# Editing a minibinder against Neodiprion lysozyme

The target was lysozyme from Neodiprion.

Target sequence: MSGLIRRGLTATVILAILLTPDSISAKKYTRRELARGLMSLGVSKDDIAMWICIATHESGLDSDAINRCNDDSSWDHGLWQINDKYWVGRNRRGGACGFSAAEVRGDNLANAVQCVRYILDEHRRLQGDGWLAWSVYSDQRHCRGDLSSYVEGCF

Starting minibinder: MRYTREFMVELIKAYKEQPGSPAALYLLRAFLEDLEYELEHGDLSEAERRSVERYREIIQRILEEAE

In silico complex, binder last:
Amino acid sequence: MSGLIRRGLTATVILAILLTPDSISAKKYTRRELARGLMSLGVSKDDIAMWICIATHESGLDSDAINRCNDDSSWDHGLWQINDKYWVGRNRRGGACGFSAAEVRGDNLANAVQCVRYILDEHRRLQGDGWLAWSVYSDQRHCRGDLSSYVEGCF
Amino acid sequence: MRYTREFMVELIKAYKEQPGSPAALYLLRAFLEDLEYELEHGDLSEAERRSVERYREIIQRILEEAE
Repeated sequence: MSGLIRRGLTATVILAILLTPDSISAKKYTRRELARGLMSLGVSKDDIAMWICIATHESGLDSDAINRCNDDSSWDHGLWQINDKYWVGRNRRGGACGFSAAEVRGDNLANAVQCVRYILDEHRRLQGDGWLAWSVYSDQRHCRGDLSSYVEGCF
Repeated sequence: MRYTREFMVELIKAYKEQPGSPAALYLLRAFLEDLEYELEHGDLSEAERRSVERYREIIQRILEEAE
């Protein structure tokens, strides 16, 4: 009996070597990572909780998320689901932000933030509230009231 | 992000009061494509067709002046 227990330990070491973190990595942010990235890009602390809330409900914090199900055949991209009919170009640079969709997904946080701040500013000008650009907010089901839980432990 | 006909009308109005927004021009170009799609593929009444054609002409004029 004692000899079978000792031999099991060597199999555990081999299995651990085969399980690398990189093989299961999606470009999914933690709230802390996103909060720090937003701060480094000059986003105000007042807005960081809202951006994390919107990204949570839009993409599950997955910077590579793509929604291909819009009725008008457009797609939505990344953390904040930027639309490739109006704001970015699907296969090349385009839209009002001037990026391609690939340039606002993944490890391109600066581009994504530049684009969504532009979207926010335009909707603030036209509707009096820039956050109305995102239905997760405009439907009043999410991202209203006290958002401090979205940044708990992030600063 | 989908925009309503009411949003389009407000954007047109806002642009005429303060021309020059690059974002507004991109949105108006996308709306023009939507209106043209409706004219070609939509099941429009005569009154609806006239309304869509009017907004198409308004947006076309804005885009021409901005070139």

All structures and effects on binding here were computed, and none was tested experimentally.

## Helix 1 and the target's L126

The first mutant carried E10R, and predicted binding went up. The binder's E10 had made no steady contact, whereas R10 packed against the target's L126 and Q127 and hydrogen-bonded to the L126 backbone. Arginine's reach and donor groups may have helped, though contacts also shifted around binder residues 3, 23, 26 and 27. This mutant became the template, the best design so far and the basis for further edits.

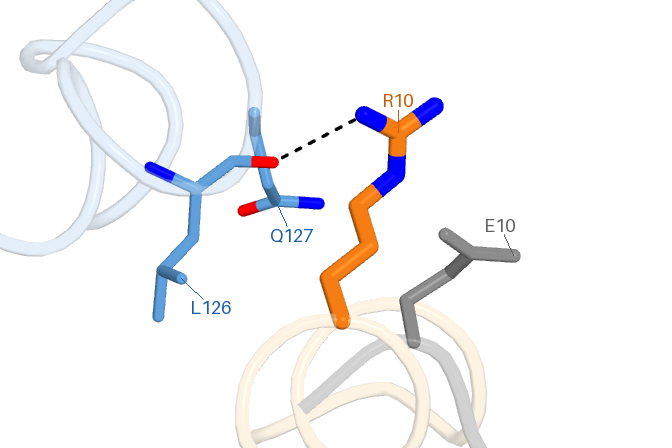
E10R beside the target's L126 and Q127, with the old side chain gray, the new one orange and target residues blue. Here and below, any dashes link polar atoms that lie close in one sampled model; a bond that most other predictions lack is treated as absent in the text.

The R10Y variant was predicted to bind worse than the template. Tyrosine kept the packing and backbone hydrogen bond with the target's L126 but lost Q127, and helix 2 gave up contacts with the target's G94 and A96. Other contacts appeared at the binder's N-terminus, so no single cause stood out. R10 stayed.

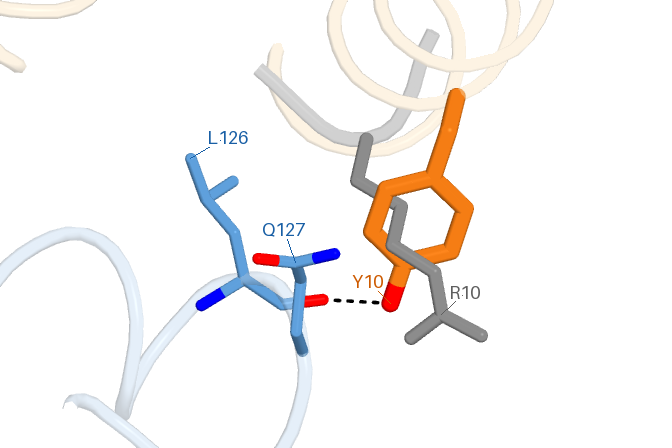
R10Y with the target's L126 and Q127.

## Helix 2 and the target's Y86

Computationally, the binder carrying F31Q bound far less favorably than the template. F31, on helix 2, had packed against the target's Y86. Glutamine still touched that tyrosine and added a hydrogen bond, while the binder's M1 lost the target's W87 and A133. The polar contact was probably a poor substitute for a broad, nonpolar ring, and F31 was retained.

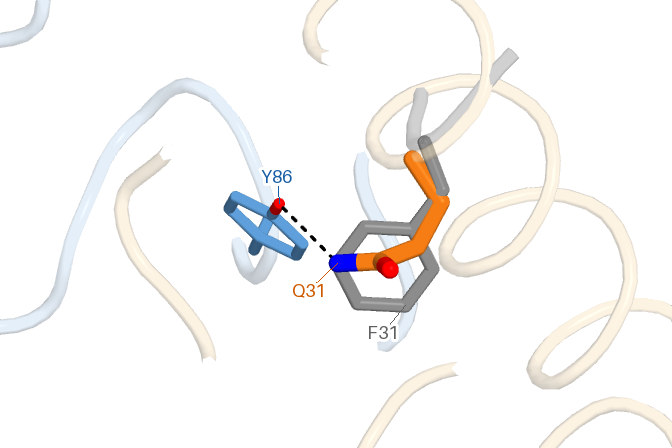
F31Q with the target's Y86.

## Helix 1 near the target's R125 and L126

Engineered into the template, A14L greatly loosened predicted binding. A14 had only grazed the target's R125 and L126, whereas leucine packed against L126 and no contact was lost. The contacts did not explain the drop, though the added bulk may have strained the fit. Alanine stayed.

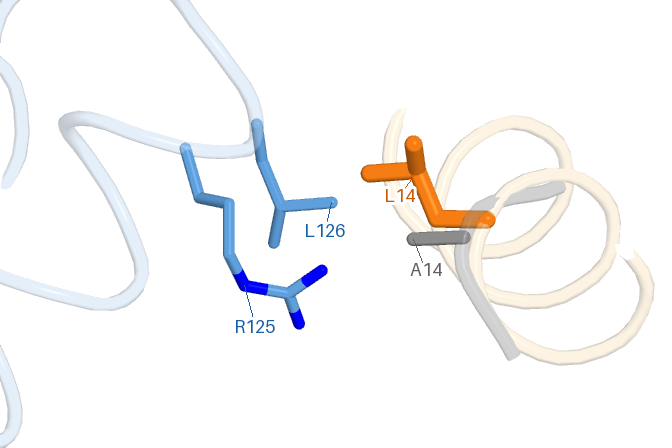
A14L with the target's R125 and L126.

With L11D, predicted binding fell sharply. L11 had rested against the target's L126, and the aspartate mutant could not be placed on the target with confidence. Putting a charge into a leucine-to-leucine contact would likely cost both hydrophobic packing and the carboxylate's hydration. The edit was dropped.

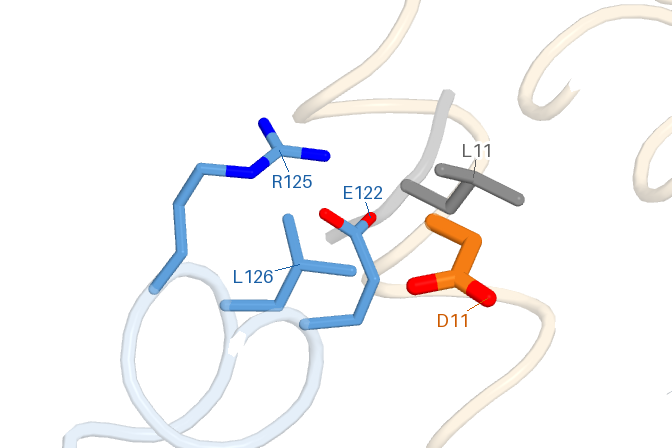
L11D laid onto the earlier design's pose, with the target's E122, R125 and L126.

## Helix 2 against the target's W87 and A96

The L27R variant was expected to bind far worse. L27 had nestled against the target's Y86, W87 and A96, while arginine yielded no reliable bound structure. A long, charged side chain presumably suited this largely nonpolar site poorly, and the template was unchanged.

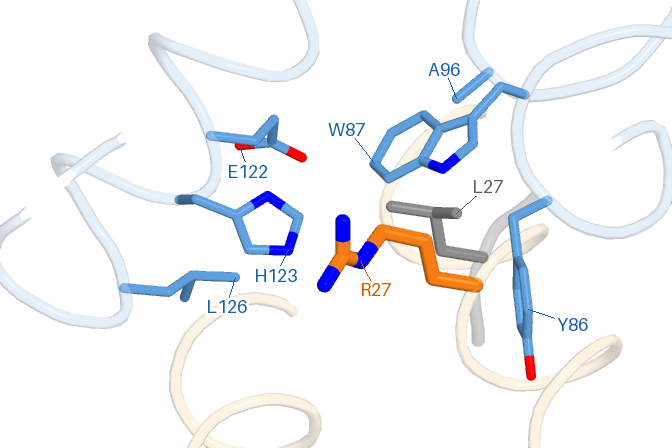
L27R with the target's Y86, W87, A96, E122, H123 and L126.

In the calculations, the binder carrying A23I compared very unfavorably with the template. A23 had sat against the target's A96 and Y118, and with isoleucine the binding arrangement became uncertain. Isoleucine branches right next to the backbone, which may have been awkward where the helix approached the target. A23 was kept.

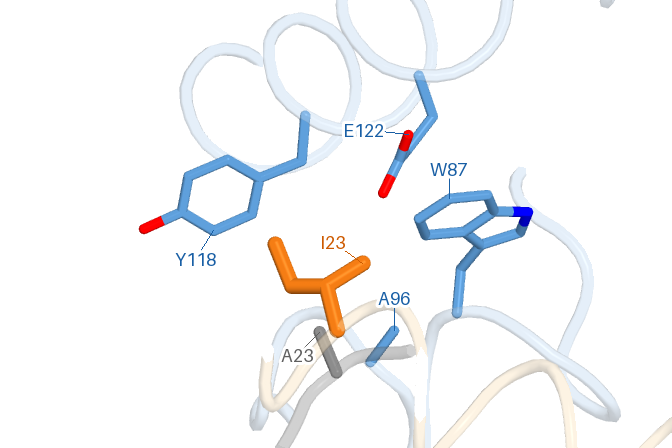
A23I with the target's W87, A96, Y118 and E122.

Introducing L27M loosened modeled binding. Methionine touched the same target residues as leucine, Y86, W87 and A96, although the binder's M1 lost W87. Hydrophobicity alone seemed insufficient, and leucine's compact, branched shape may have fitted better than a flexible chain. L27 remained.

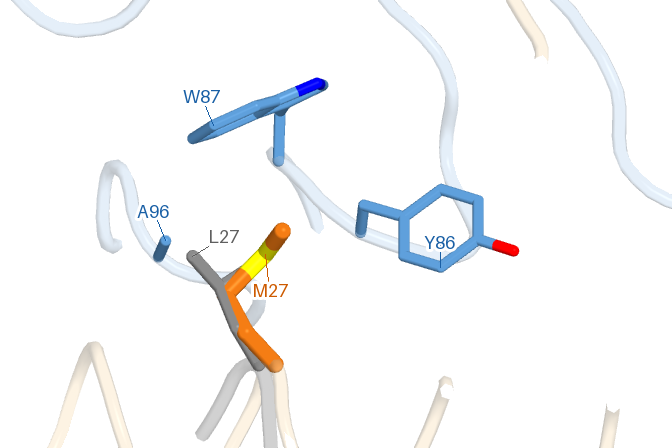
L27M with the target's Y86, W87 and A96.

## The N-terminal loop and the target's H123

With Y3D, predicted binding rose substantially. Y3 had packed against the target's Y86, W87 and H123 and hydrogen-bonded to W87. Aspartate traded all that for a hydrogen bond to H123, while the binder's D34 gained packing against the target's Y86. The shrinking contact set did not account for so large a gain; perhaps the rigid ring had been an uncomfortable fit. This mutant became the template.

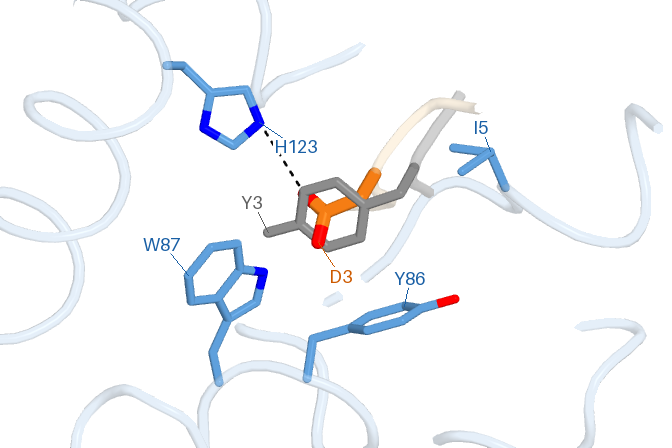
Y3D with the target's I5, Y86, W87 and H123.

The D3M variant was predicted to bind better than that new template. Methionine gave up the hydrogen bond to the target's H123 but restored packing against Y86, W87 and H123. The binder's M1 gained a backbone hydrogen bond to the target's D76, and D34 lost its extra packing. A flexible, nonpolar chain plausibly covered this aromatic patch without tyrosine's bulk. M3 was carried forward.

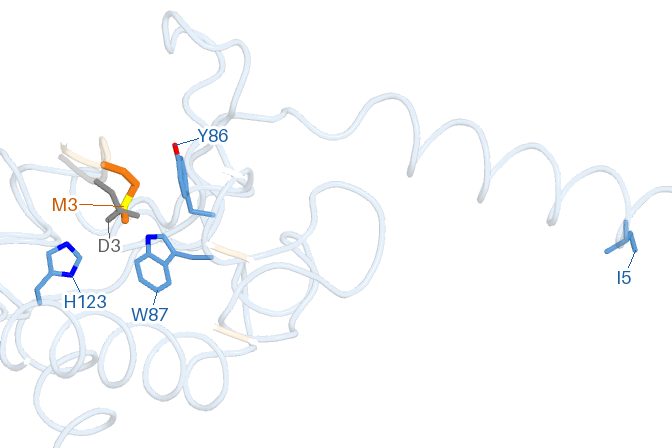
D3M with the target's I5, Y86, W87 and H123.

## Both helices around the target's W87

Computationally, the binder carrying L27W bound much less favorably than the template. Leucine's packing against the target's Y86, W87 and A96 gave way to a complex that could not be modeled confidently. The indole was probably too large. Together with arginine and methionine, it suggested a site selective for both shape and nonpolar character, so L27 stayed.

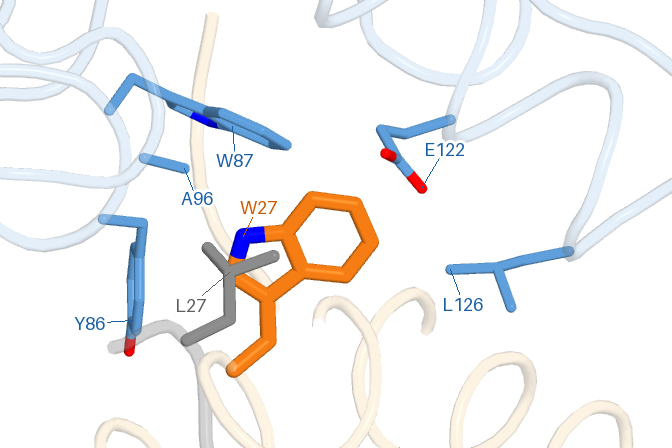
L27W with the target's Y86, W87, A96, E122 and L126.

Built into the template, F7W weakened predicted binding. Like F7 on helix 1, tryptophan packed against the target's W87, E122, H123, L126 and Q127, and it added a hydrogen bond to H123. The binder's R10 lost Q127, however. The larger ring may have crowded a site that phenylalanine already filled, and the edit was not kept.

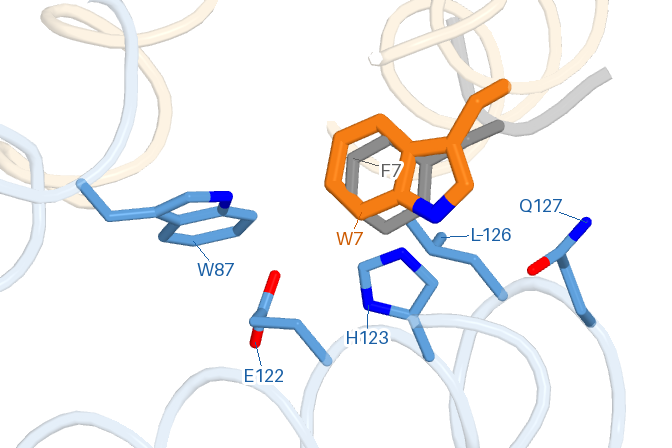
F7W with the target's W87, E122, H123, L126 and Q127.

## Helix 1 beside the target's Q127

With E6Q, predicted binding stayed about where it was. E6 had only brushed the target's Q127. Glutamine hydrogen-bonded to it, while the binder's R10 lost its packing there. One contact may simply have offset the other, and the template kept E6.

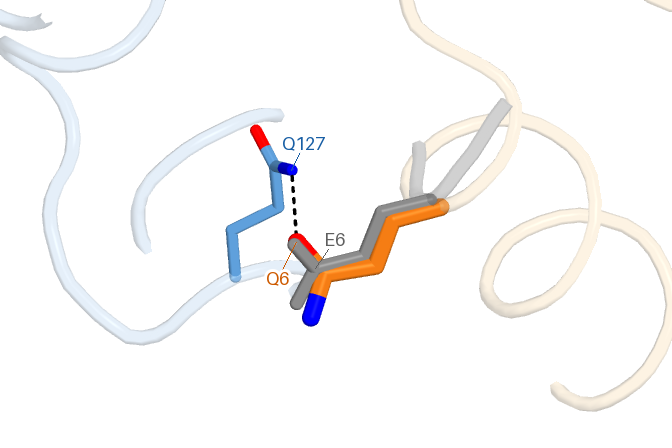
E6Q with the target's Q127.

The R10E variant was expected to bind about as well as the template. Glutamate packed against the target's L126 but lacked arginine's backbone hydrogen bond and Q127 contact. This reversed the first edit without a clear cost, suggesting that arginine's advantage depended on the rest of the binder, which now carried M3. R10 was left in place.

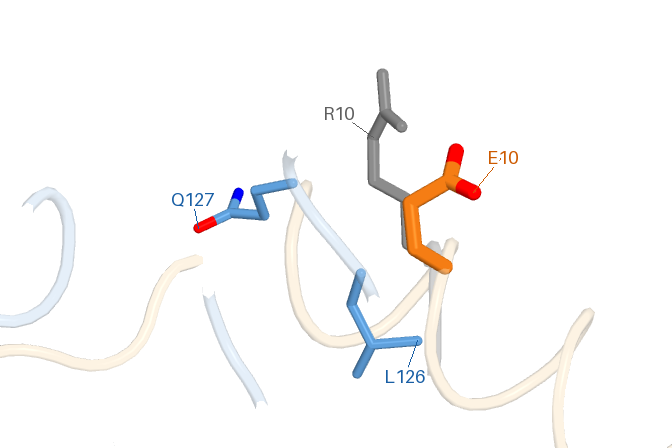
R10E with the target's L126 and Q127.

In the model, the binder carrying R10H bound comparably to the template. Histidine also kept only the packing against the target's L126. Since tyrosine had preserved the backbone hydrogen bond yet fared worse, that bond looked like a poor guide to the outcome at this position. The template was unchanged.

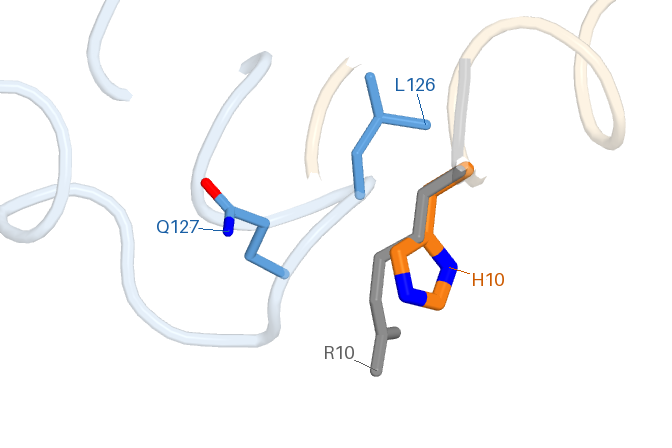
R10H with the target's L126 and Q127.

## Helix 2 beside the target's A96

Engineered into the template, A23R roughly preserved predicted binding. In this template, A23 packed only against the target's A96. Arginine kept that contact, hydrogen-bonded to the A96 backbone and reached the target's Y118. Size alone therefore seemed unlikely to explain the isoleucine result, as a longer chain without branching near the backbone was accommodated. With no clear gain, A23 stayed.

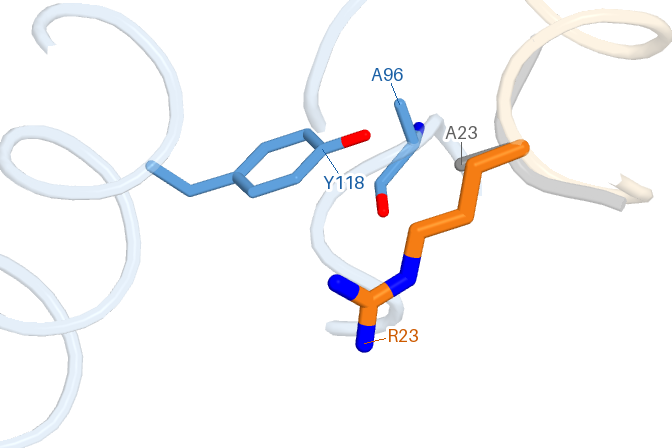
A23R with the target's A96 and Y118.

## What the target wants from a binder

The best design overall carried E10R and Y3M, the latter reached through aspartate. It was predicted to bind far better than the starting minibinder, with a confidently modeled interface.

Final minibinder: MRMTREFMVRLIKAYKEQPGSPAALYLLRAFLEDLEYELEHGDLSEAERRSVERYREIIQRILEEAE

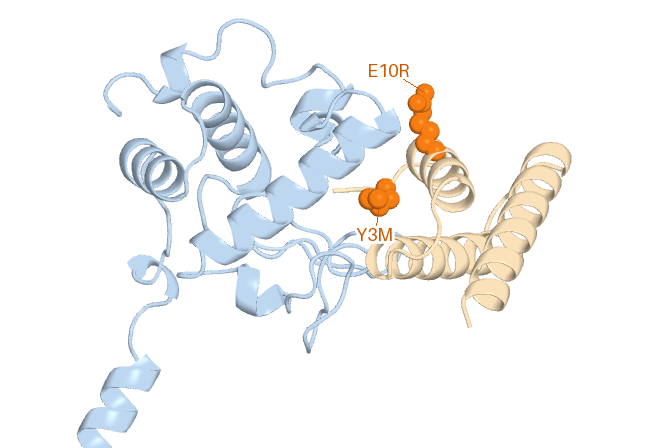
The whole final complex, with the target pale blue, the binder pale orange and side chains that differ from the start as orange spheres.

The predictions favored well-fitted nonpolar side chains over the target's Y86, W87, H123 and L126. On the binder, that meant flexible methionine at position 3, phenylalanine at 7 and 31, and leucine at 11 and 27. Salt bridges from the binder's R2 to the target's D71 and from the binder's D34 to the target's K85 accompanied this core, though neither binder residue was edited.

Other binder positions were more forgiving. Position 10 accepted arginine, glutamate or histidine once M3 was present, position 6 glutamate or glutamine, and position 23 alanine or arginine. At 14, alanine was preferred to leucine.

The predictions argued against charge at 11 or 27, glutamine at 31, tryptophan at 7 or 27, isoleucine at 23 and tyrosine at 3 or 10. Even methionine fell short at 27. An added hydrogen bond was no guarantee of better predicted binding, and the shape and nonpolar character of the core appeared to matter more.